Tuning an antibody Fv against a bacterial DUF2442 protein

We began with an antibody Fv modelled against a bacterial DUF2442 domain-containing protein.

Target sequence: MNPRVKSVVPNKDFTLTVTFTNGEIGVLDMKPYLEIGIFKELKNWSLFSTVKPFMGTVQWIHDQDLCPDTVYLESSKLNLSGLAKTPGV

Starting design: VH: QVQLQQSGPRLVRPSQTLSLTCAISGDSVSSSPLGWSWIRQSPSRGLEWLGRTSPNSDGKNDYAVSVKSRITVNPDTSRNQFTLQLNSVTPEDTALYYCARALLISADGYEIFFYWGQGTLVTVSS VL: QSALTQPASVSGSPGQSITISCTGTSSDVGNFDYVSWYQQHPDKAPKVLLYEVTMRLSGVSSRFSGSKSGNTASLTISGLQAEDQADYHCSSLTDSGLWVFGGGTKLTVL

The two are predicted to dock like this:
């Protein structure tokens, strides 16, 4: 089971900074989604900025949401490798 | 691979202006969601956050109260860098200065400083 | 005169566990879960280990763990190894939106 969303911050370039339950941090580019159906209105920043964590994923005020696996798999993960320790995943 | 390369003087006289530059490679200073901060370190004060500039702030910067009257942080998109300007320095501004790439992870202003420049030791003395 | 109080030094032997404390006030450590821990090896910039008190960043060993009780946050390192010898800094966001750091703790592995 992929990690679930813990927190989300909307960005003015229409990306999301997302933290996950396993400690990973990712950036999800929402721009491709803004051309699709119920997500088109989110080009309006006042609507885009309504995003909140919801049920292990993200949801906007008019009930737009994404599959939690989609959020995890499509987010570009920030990598802080360089610690010389056995990972404790 | 993001890298932050610092440059600037190592010695500054009291009352002068300290100017440091942080050149960015592998990313853009105008990239969101990234914040770009200056942080300094001294034996007596430890780490001290000074200020930031960020695309999310629409050009409005945040500065530590202790330096707010004297500090400016400016992005330069044409050179892909950002600068620190600290006016009217005193010997208490002697420190190892870092630039850092921050990620804002809470709407309340909670940031994580992921990448740091190599540091510039600045001495303020006569 | 750091805003957050850390012990100046701690030591331990390989394989042992050690804990580094970070004590603030109800306006910072006690108010929010916005506590981070940074590791700094000699002549290197700090690297973030933990955020939000307990969350390990990807690639950080599970030997590192964090906790908080009242106005004190703690970093615990289990199974101590030679490469853990470094300076450790805590930070917190205050209720006024300012960053505060501890004075740092030098960990020596004997």
């Amino acid at each position: 089971m992929n990690p679930r969303v813990k927190s989300v911050v909307p960005n003015k370039d229409f990306t999301l900074t997302v933290t996950f339950t396993n400690g990973e941090i990712g950036v999800l580019d929402m721009k491709p989604y803004l051309e699709i159906g119920i997500f088109k209105e989110l080009k309006n920043w006042s609507l885009f900025s309504t995003v909140k964590p919801f049920m292990g994923t993200v949801q906007w005020i008019h009930d737009q949401d994404l599959c939690p696996d989609t959020v995890y798999l499509e987010s570009s993960k920030l990598n802080l490798s360089g610690l010389a320790k056995t990972p404790g995943v | 691979q993001v890298q932050l390369q610092q440059s600037g003087p190592r010695l500054v006289r009291p009352s002068q202006t300290l100017s440091l530059t942080c050149a960015i490679s592998g990313d853009s200073v105008s990239s969101s969601p990234l914040g770009w901060s200056w942080i300094r370190q001294s034996p007596s004060r430890g780490l001290e956050w000074l200020g930031r500039t960020s695309p999310n702030s629409d050009g409005k910067n945040d500065y530590a109260v202790s330096v707010k009257s004297r500090i400016t942080v400016n992005p330069d998109t044409s050179r892909n860098q950002f600068t620190l300007q600290l006016n009217s320095v005193t010997p208490e501004d002697t420190a190892l200065y870092y630039c850092a790439r921050a990620l804002l992870i809470s709407a309340d202003g909670y940031e994580i400083f992921f990448y740091w420049g190599q540091g510039t030791l600045v001495t303020v003395s006569s | 005169q750091s805003a957050l109080t850390q012990p100046a030094s701690v030591s331990g032997s390989p394989g042992q566990s050690i804990t580094i404390s970070c004590t603030g006030t109800s306006s910072d450590v006690g108010n929010f879960d916005y506590v981070s821990w940074y590791q700094q090896h000699p002549d290197k910039a700090p690297k973030v280990l933990l955020y939000e008190v307990t969350m390990r960043l990807s690639g950080v060993s599970s030997r590192f763990s964090g906790s908080k009780s009242g106005n004190t946050a703690s970093l615990t390192i289990s199974g101590l190894q030679a490469e853990d010898q470094a300076d450790y800094h805590c930070s917190s966001l205050t209720d006024s939106g300012l960053w505060v750091f501890g004075g740092g703790t030098k960990l020596t592995v004997l």

The structures here were predicted, and every outcome was inferred from them rather than measured. Binder residues carry the label VH or VL, and numbering runs sequentially along each chain.

The Fv lay across the target's strands and neighboring loops. On one side, VH P33, N56 and D58 met the area around target N11 and K12. In the middle, VH L103, I105 and F114 of CDR-H3 covered a largely nonpolar patch including target I25, L78 and L80. On the other side, VL Y51 hydrogen-bonded to the backbone of target G23, and VL E52 formed a salt bridge with target K6. Each variant was compared with its parent, the best design up to that point.

1. With VH P33R and VH N56Y, predicted engagement with the target intensified. In CDR-H1, the arginine kept proline's contacts with target N11 and V27 and added a salt bridge to D13. In CDR-H2, the tyrosine gave up asparagine's hydrogen bonds to target N11 and K12, and the pose shifted. The new charge pair plausibly outweighed that loss, though neither mutation was tested alone. Both were carried forward.

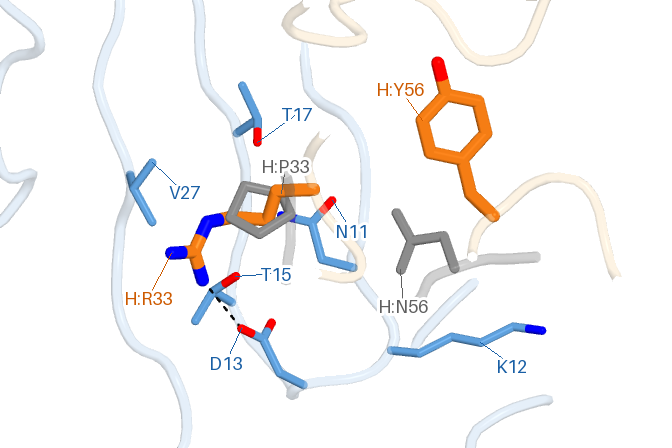
VH P33R and VH N56Y near target N11, K12, D13 and V27, with old side chains gray, new ones orange and target residues blue. Only one of the repeated predictions is pictured each time, with dashes for its possible hydrogen bonds; the discussion ignores those that don't recur across predictions.

2. Carrying VH R33L and VL R56A, the binder was severely impaired in predicted binding. Leucine still rested against target N11 and V27, but had no charge to offer D13. VL R56, in CDR-L2, had only grazed target N22 and G23, so the broken salt bridge seemed the likelier cause.

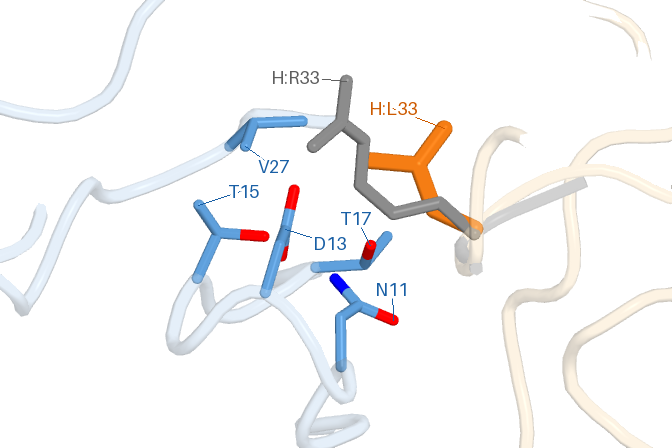
VH R33L beside target N11, D13 and V27.

3. For VH R33S with VH I105M, the computed consequence for complex formation was a large loss. The variant could not be placed reliably, leaving its contacts unknown. Serine could not have preserved the salt bridge to target D13, and methionine replaced a CDR-H3 isoleucine that had leaned on target T19. Either might have mattered.

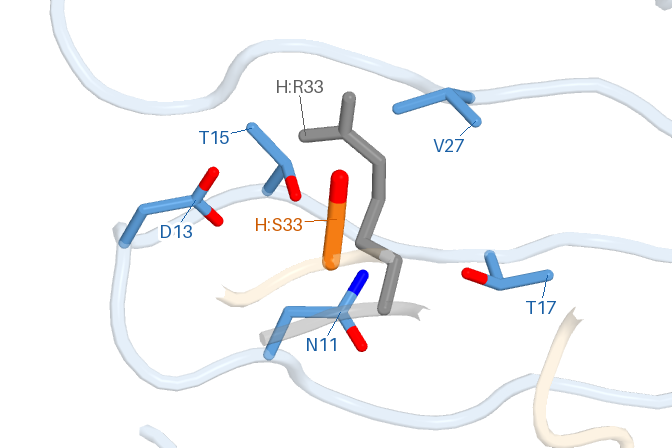
VH R33S with target N11, D13 and V27.

4. The variant with VH R33K and VL S58A showed essentially no change in predicted affinity. Lysine reproduced the contacts with target N11 and V27 and the salt bridge to D13, suggesting that either long, positive side chain could serve. In CDR-L2, alanine settled against target E24, which serine had only brushed. The parent was kept.

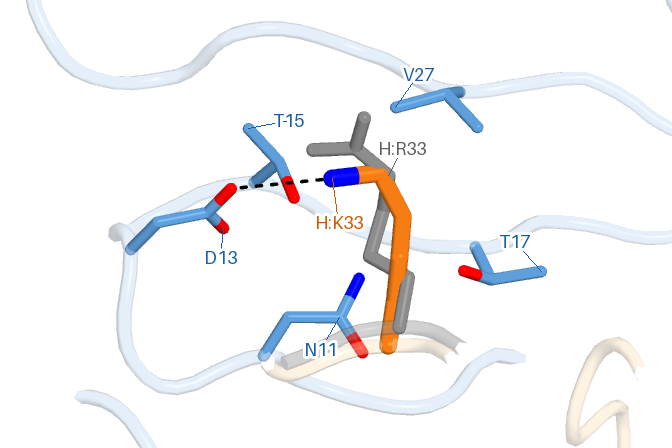
VH R33K alongside target N11, D13 and V27.

5. The VH R33I and VH F114I mutations badly compromised predicted affinity. At VH 33, isoleucine reached target N11 but lost D13 and V27. At VH 114, the smaller side chain no longer met target L80 as the phenylalanine ring had. An ionic contact and a hydrophobic one vanished together, so their costs could not be separated.

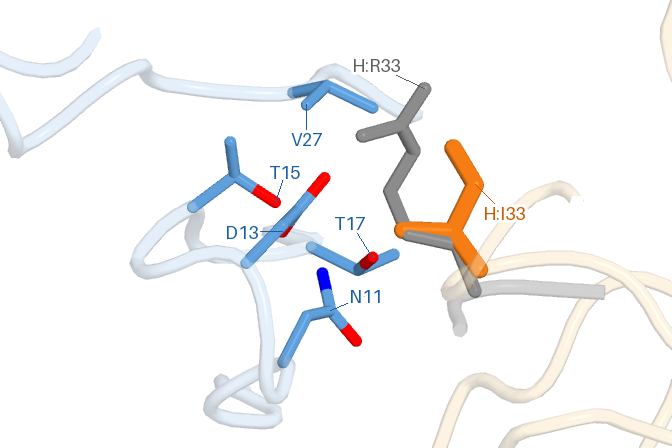
VH R33I near target N11, D13 and V27.

6. With VH W36L and VL M55L, modelled engagement remained about steady. Neither residue at VH 36, in CDR-H1, made a lasting contact with the target. In CDR-L2, leucine stayed against target K6 and traded T21 for G23, apparently a fairly even exchange. Neither mutation was adopted from this variant.

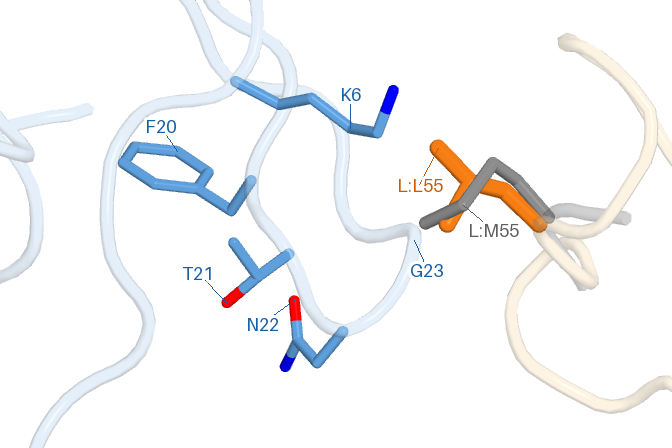
VL M55L beside target K6, T21 and G23.

7. Bearing VH S106G and VL S58R, the binder was predicted to bind far less well than the parent. The serines had sat at the fringe, the first near target V9 and the second near G23 and E24. No dependable pose emerged to explain the result. Glycine might have loosened CDR-H3, or arginine might have crowded CDR-L2.

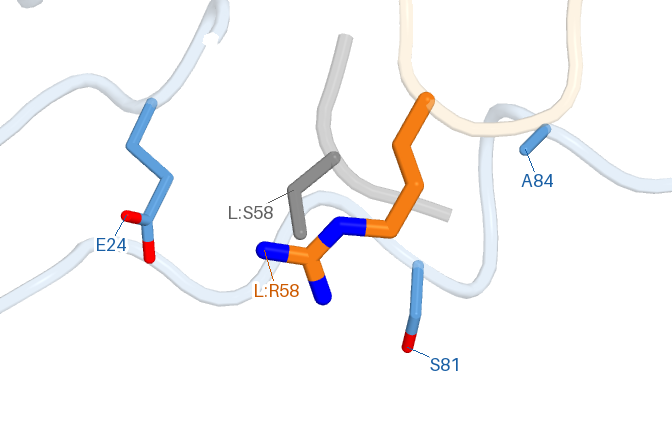
VL S58R with target E24, S81 and A84.

8. For VH Y115M with VL M55L, the predicted effect on complex formation was a gain. Methionine at the end of CDR-H3 just reached target A84, where tyrosine had made no stable contact. The leucine kept target K6 and T21 and added G23, while nearby VL E52 gained hydrogen bonds to target K6, S7 and T19. VH L103 lost touch with target T17. A closer fit of CDR-L2 may have helped, but VL M55L had brought no gain with its earlier partner and could not take sole credit. This variant became the parent.

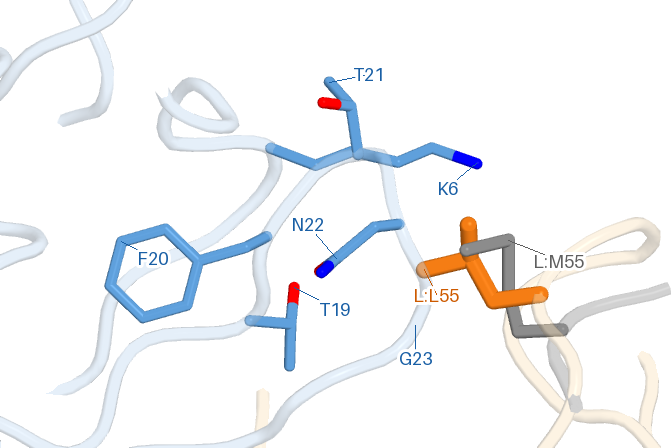
VL M55L among target K6, T19, T21 and G23.

9. The variant with VH S32D and VH L104Y showed a loss in computed affinity. Serine had only skimmed the target around D13, and aspartate brought a negative charge up against that acidic residue. In CDR-H3, tyrosine loosened the contact that leucine had made with target V9. Repulsion and poorer packing were both plausible causes.

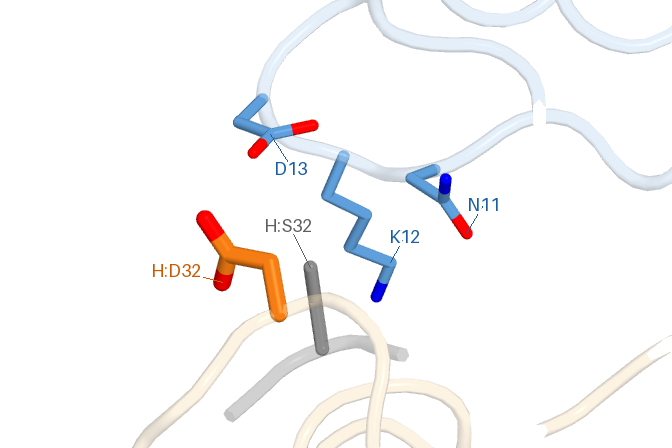
VH S32D next to target N11, K12 and D13.

10. The VH S106D and VL L55V mutations sharply reduced predicted affinity. Aspartate, like serine, hardly reached target V9. The shorter valine kept target G23 but lost K6 and T21, and its neighbors VL Y51 and E52 also shed contacts. Valine may have lacked the reach for this site, although a cost from the added charge could not be excluded.

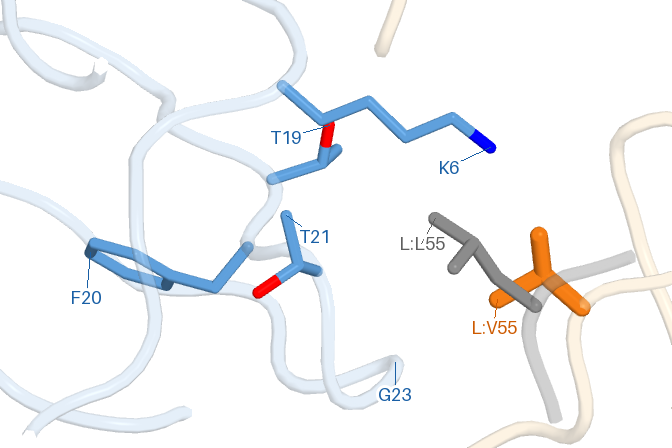
VL L55V near target K6, T21 and G23.

11. With VH R33N and VL L55E, predicted engagement faded dramatically. Asparagine retained only target N11, losing V27, the D13 salt bridge and a hydrogen bond that arginine made to T15 in this parent. Glutamate formed a salt bridge with target K6 but left T21 and G23. The pose shifted, and VL Y51 lost its hydrogen bond to the target backbone. The new charge pair apparently could not compensate.

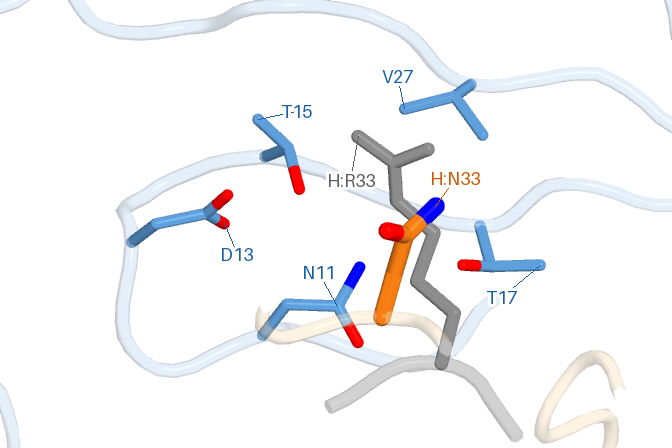
VH R33N with target N11, D13, T15 and V27.

12. Carrying VH R33I and VH M115Y, the binder was impaired in modelled binding. Isoleucine again touched target N11 without holding D13, T15 or V27. Restoring tyrosine at VH 115 removed only a glancing contact with target A84. The contacts pointed toward the missing arginine, though the reversion also undid part of an earlier favorable pair.

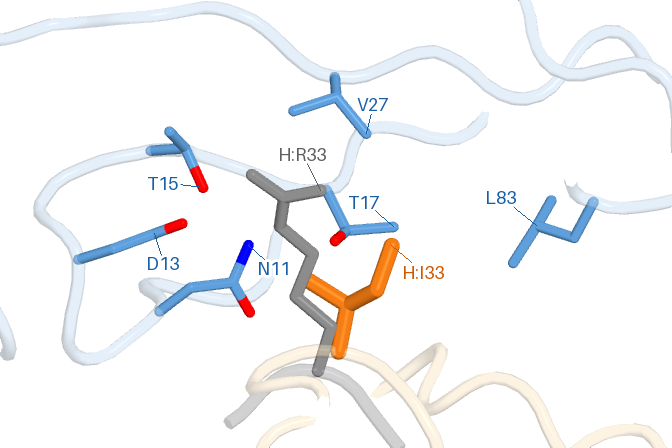
VH R33I beside target N11, D13, T15 and V27.

13. For VH R33P with VH M115Y, the computed result was a large loss in complex formation. Proline kept only target N11, and tyrosine met target G82. The pose shifted, with VH F114 moving from target L80 to L78. This variant differed from the previous one only at VH 33, so proline appeared less suitable than isoleucine here, perhaps because it constrained the loop.

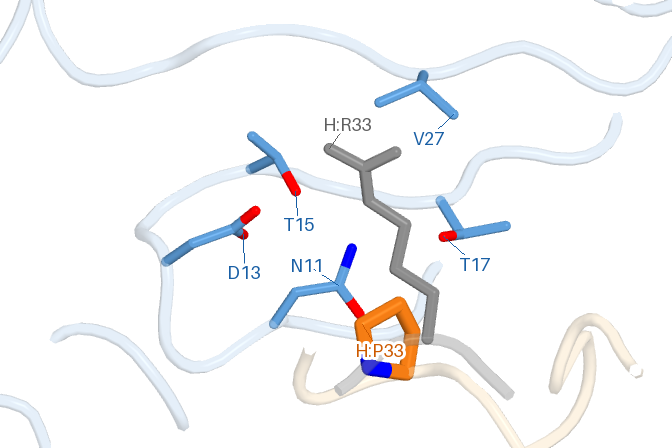
VH R33P alongside target N11, D13, T15 and V27.

14. The variant with VH L103F and VL E52N showed a steep fall in predicted affinity. Phenylalanine kept target L78 but lost I25, suggesting that the ring fitted this central patch less well than leucine. Asparagine, shorter than glutamate and uncharged, scarcely reached target K6 and made none of the parent's hydrogen bonds to K6, S7 and T19. Either mutation could have been responsible.

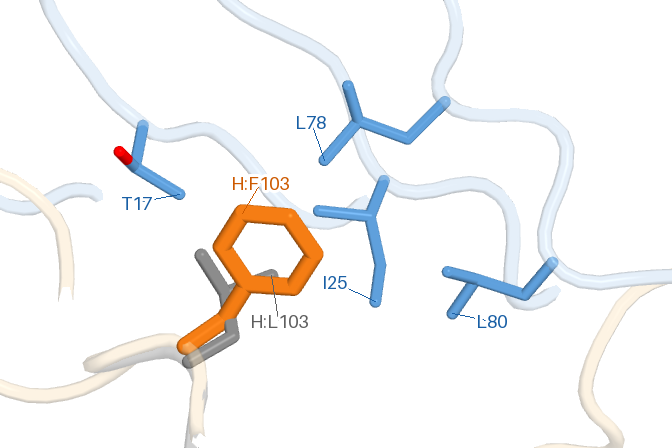
VH L103F among target T17, I25, L78 and L80.

15. The VH G35V and VL F32S mutations boosted predicted affinity. Neither position, in CDR-H1 and CDR-L1 respectively, touched the target consistently before or after, so direct contacts did not explain it. Elsewhere, VH S32 met target D13, and VH Y56 settled on target V9 and hydrogen-bonded to N11, while VL E52 lost its hydrogen bonds. An indirect adjustment of the loops was one possibility. Both mutations passed into the new parent.

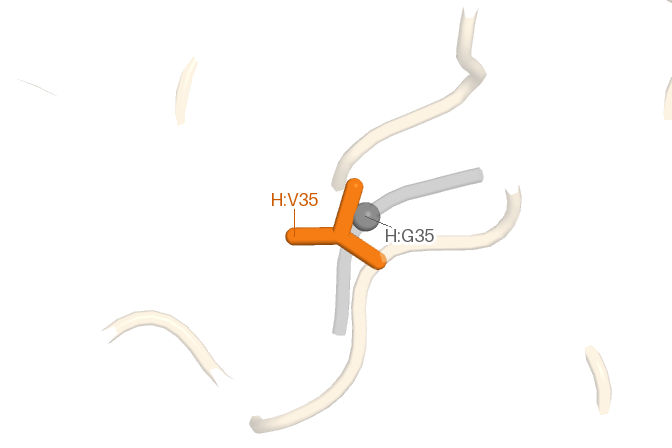
VH G35V, with no target residue close enough to be drawn.

16. With VH S32N and VH F114I, modelled engagement weakened greatly. Asparagine lay against target D13 much as serine had. Isoleucine, however, only grazed target L80 and L83, both of which the phenylalanine had covered. VH F114I had now accompanied a large loss with different partners, suggesting that this hydrophobic patch needed the ring's reach.

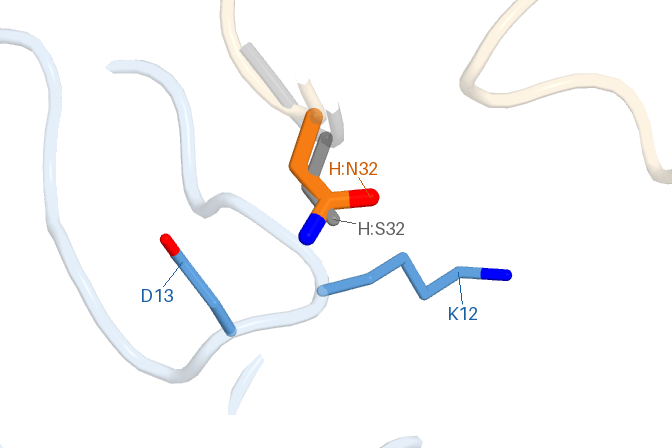
VH S32N next to target K12 and D13.

17. Bearing VH R33Q and VL R56S, the binder fell far below the parent in predicted binding. Glutamine hydrogen-bonded to target D13 and T15 and touched V27, but offered no salt bridge, while VL 56 stayed peripheral. VH Y56 changed partners, and VH D58 lost its salt bridge to target K12. Neutral hydrogen bonds seemed a poor substitute for charge, though the other changes may have contributed.

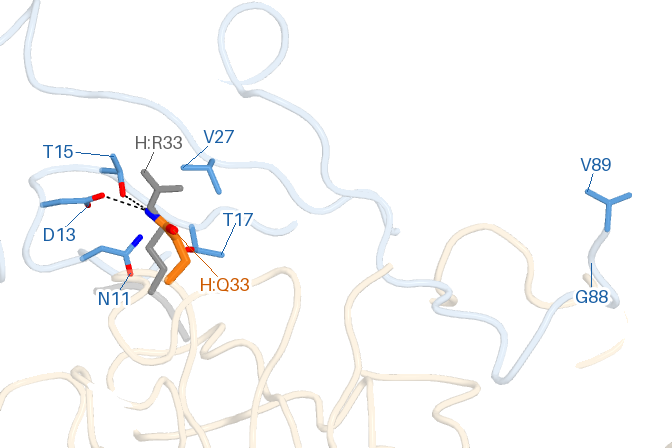
VH R33Q near target N11, D13, T15 and V27.

18. The variant with VH I105L and VH I112L showed little change in computed affinity. Leucine at VH 105 preserved the backbone hydrogen bond to target S7 and the contact with T19, and added I25. VH 112 only brushed target I25 in either form. CDR-H3 appeared to tolerate these conservative swaps, and the parent was retained.

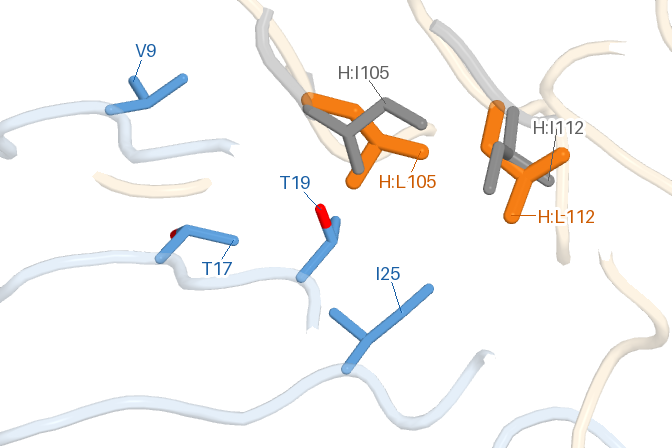
VH I105L and VH I112L with target V9, T17, T19 and I25.

The best design was therefore variant 15, which carried VH P33R, G35V, N56Y and Y115M together with VL F32S and M55L. It was predicted to bind far better than the starting design, with a confidently modelled interface.

Final design: VH: QVQLQQSGPRLVRPSQTLSLTCAISGDSVSSSRLVWSWIRQSPSRGLEWLGRTSPYSDGKNDYAVSVKSRITVNPDTSRNQFTLQLNSVTPEDTALYYCARALLISADGYEIFFMWGQGTLVTVSS VL: QSALTQPASVSGSPGQSITISCTGTSSDVGNSDYVSWYQQHPDKAPKVLLYEVTLRLSGVSSRFSGSKSGNTASLTISGLQAEDQADYHCSSLTDSGLWVFGGGTKLTVL

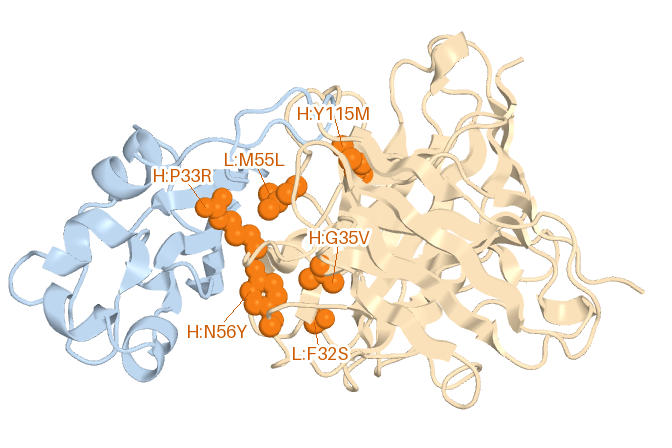
The whole final complex, with the target pale blue, the binder pale orange and side chains that differ from the start as orange spheres.

So what did this target want? The mutations came in pairs, so the lessons for single positions remained inferences. Most consistently, the predictions favored a long, positive side chain at VH 33, lying across target N11 and V27 and pairing with D13. Arginine served, lysine looked comparable, and every neutral replacement accompanied a loss. Nearby, VH Y56 hydrogen-bonded to target N11, and the acidic VH D58 paired with target K12.

In the center, the predictions favored hydrophobic side chains of particular shapes: leucine at VH 103 against target I25 and L78, leucine at VH 104 on target V9, isoleucine or leucine at VH 105 on target T19, and phenylalanine at VH 114 over target L80 and L83, with VH M115 alongside. Around target K6 and G23, they favored keeping VL Y51 and E52, with leucine or methionine at VL 55.

The changes to avoid, by these predictions, were removing the charge at VH 33, placing an acid beside target D13, shrinking VH 114, putting rings at VH 103 or 104, and using valine or glutamate at VL 55. Even the fringe called for care, since glycine or aspartate at VH 106 and arginine at VL 58 appeared only in variants with large predicted losses.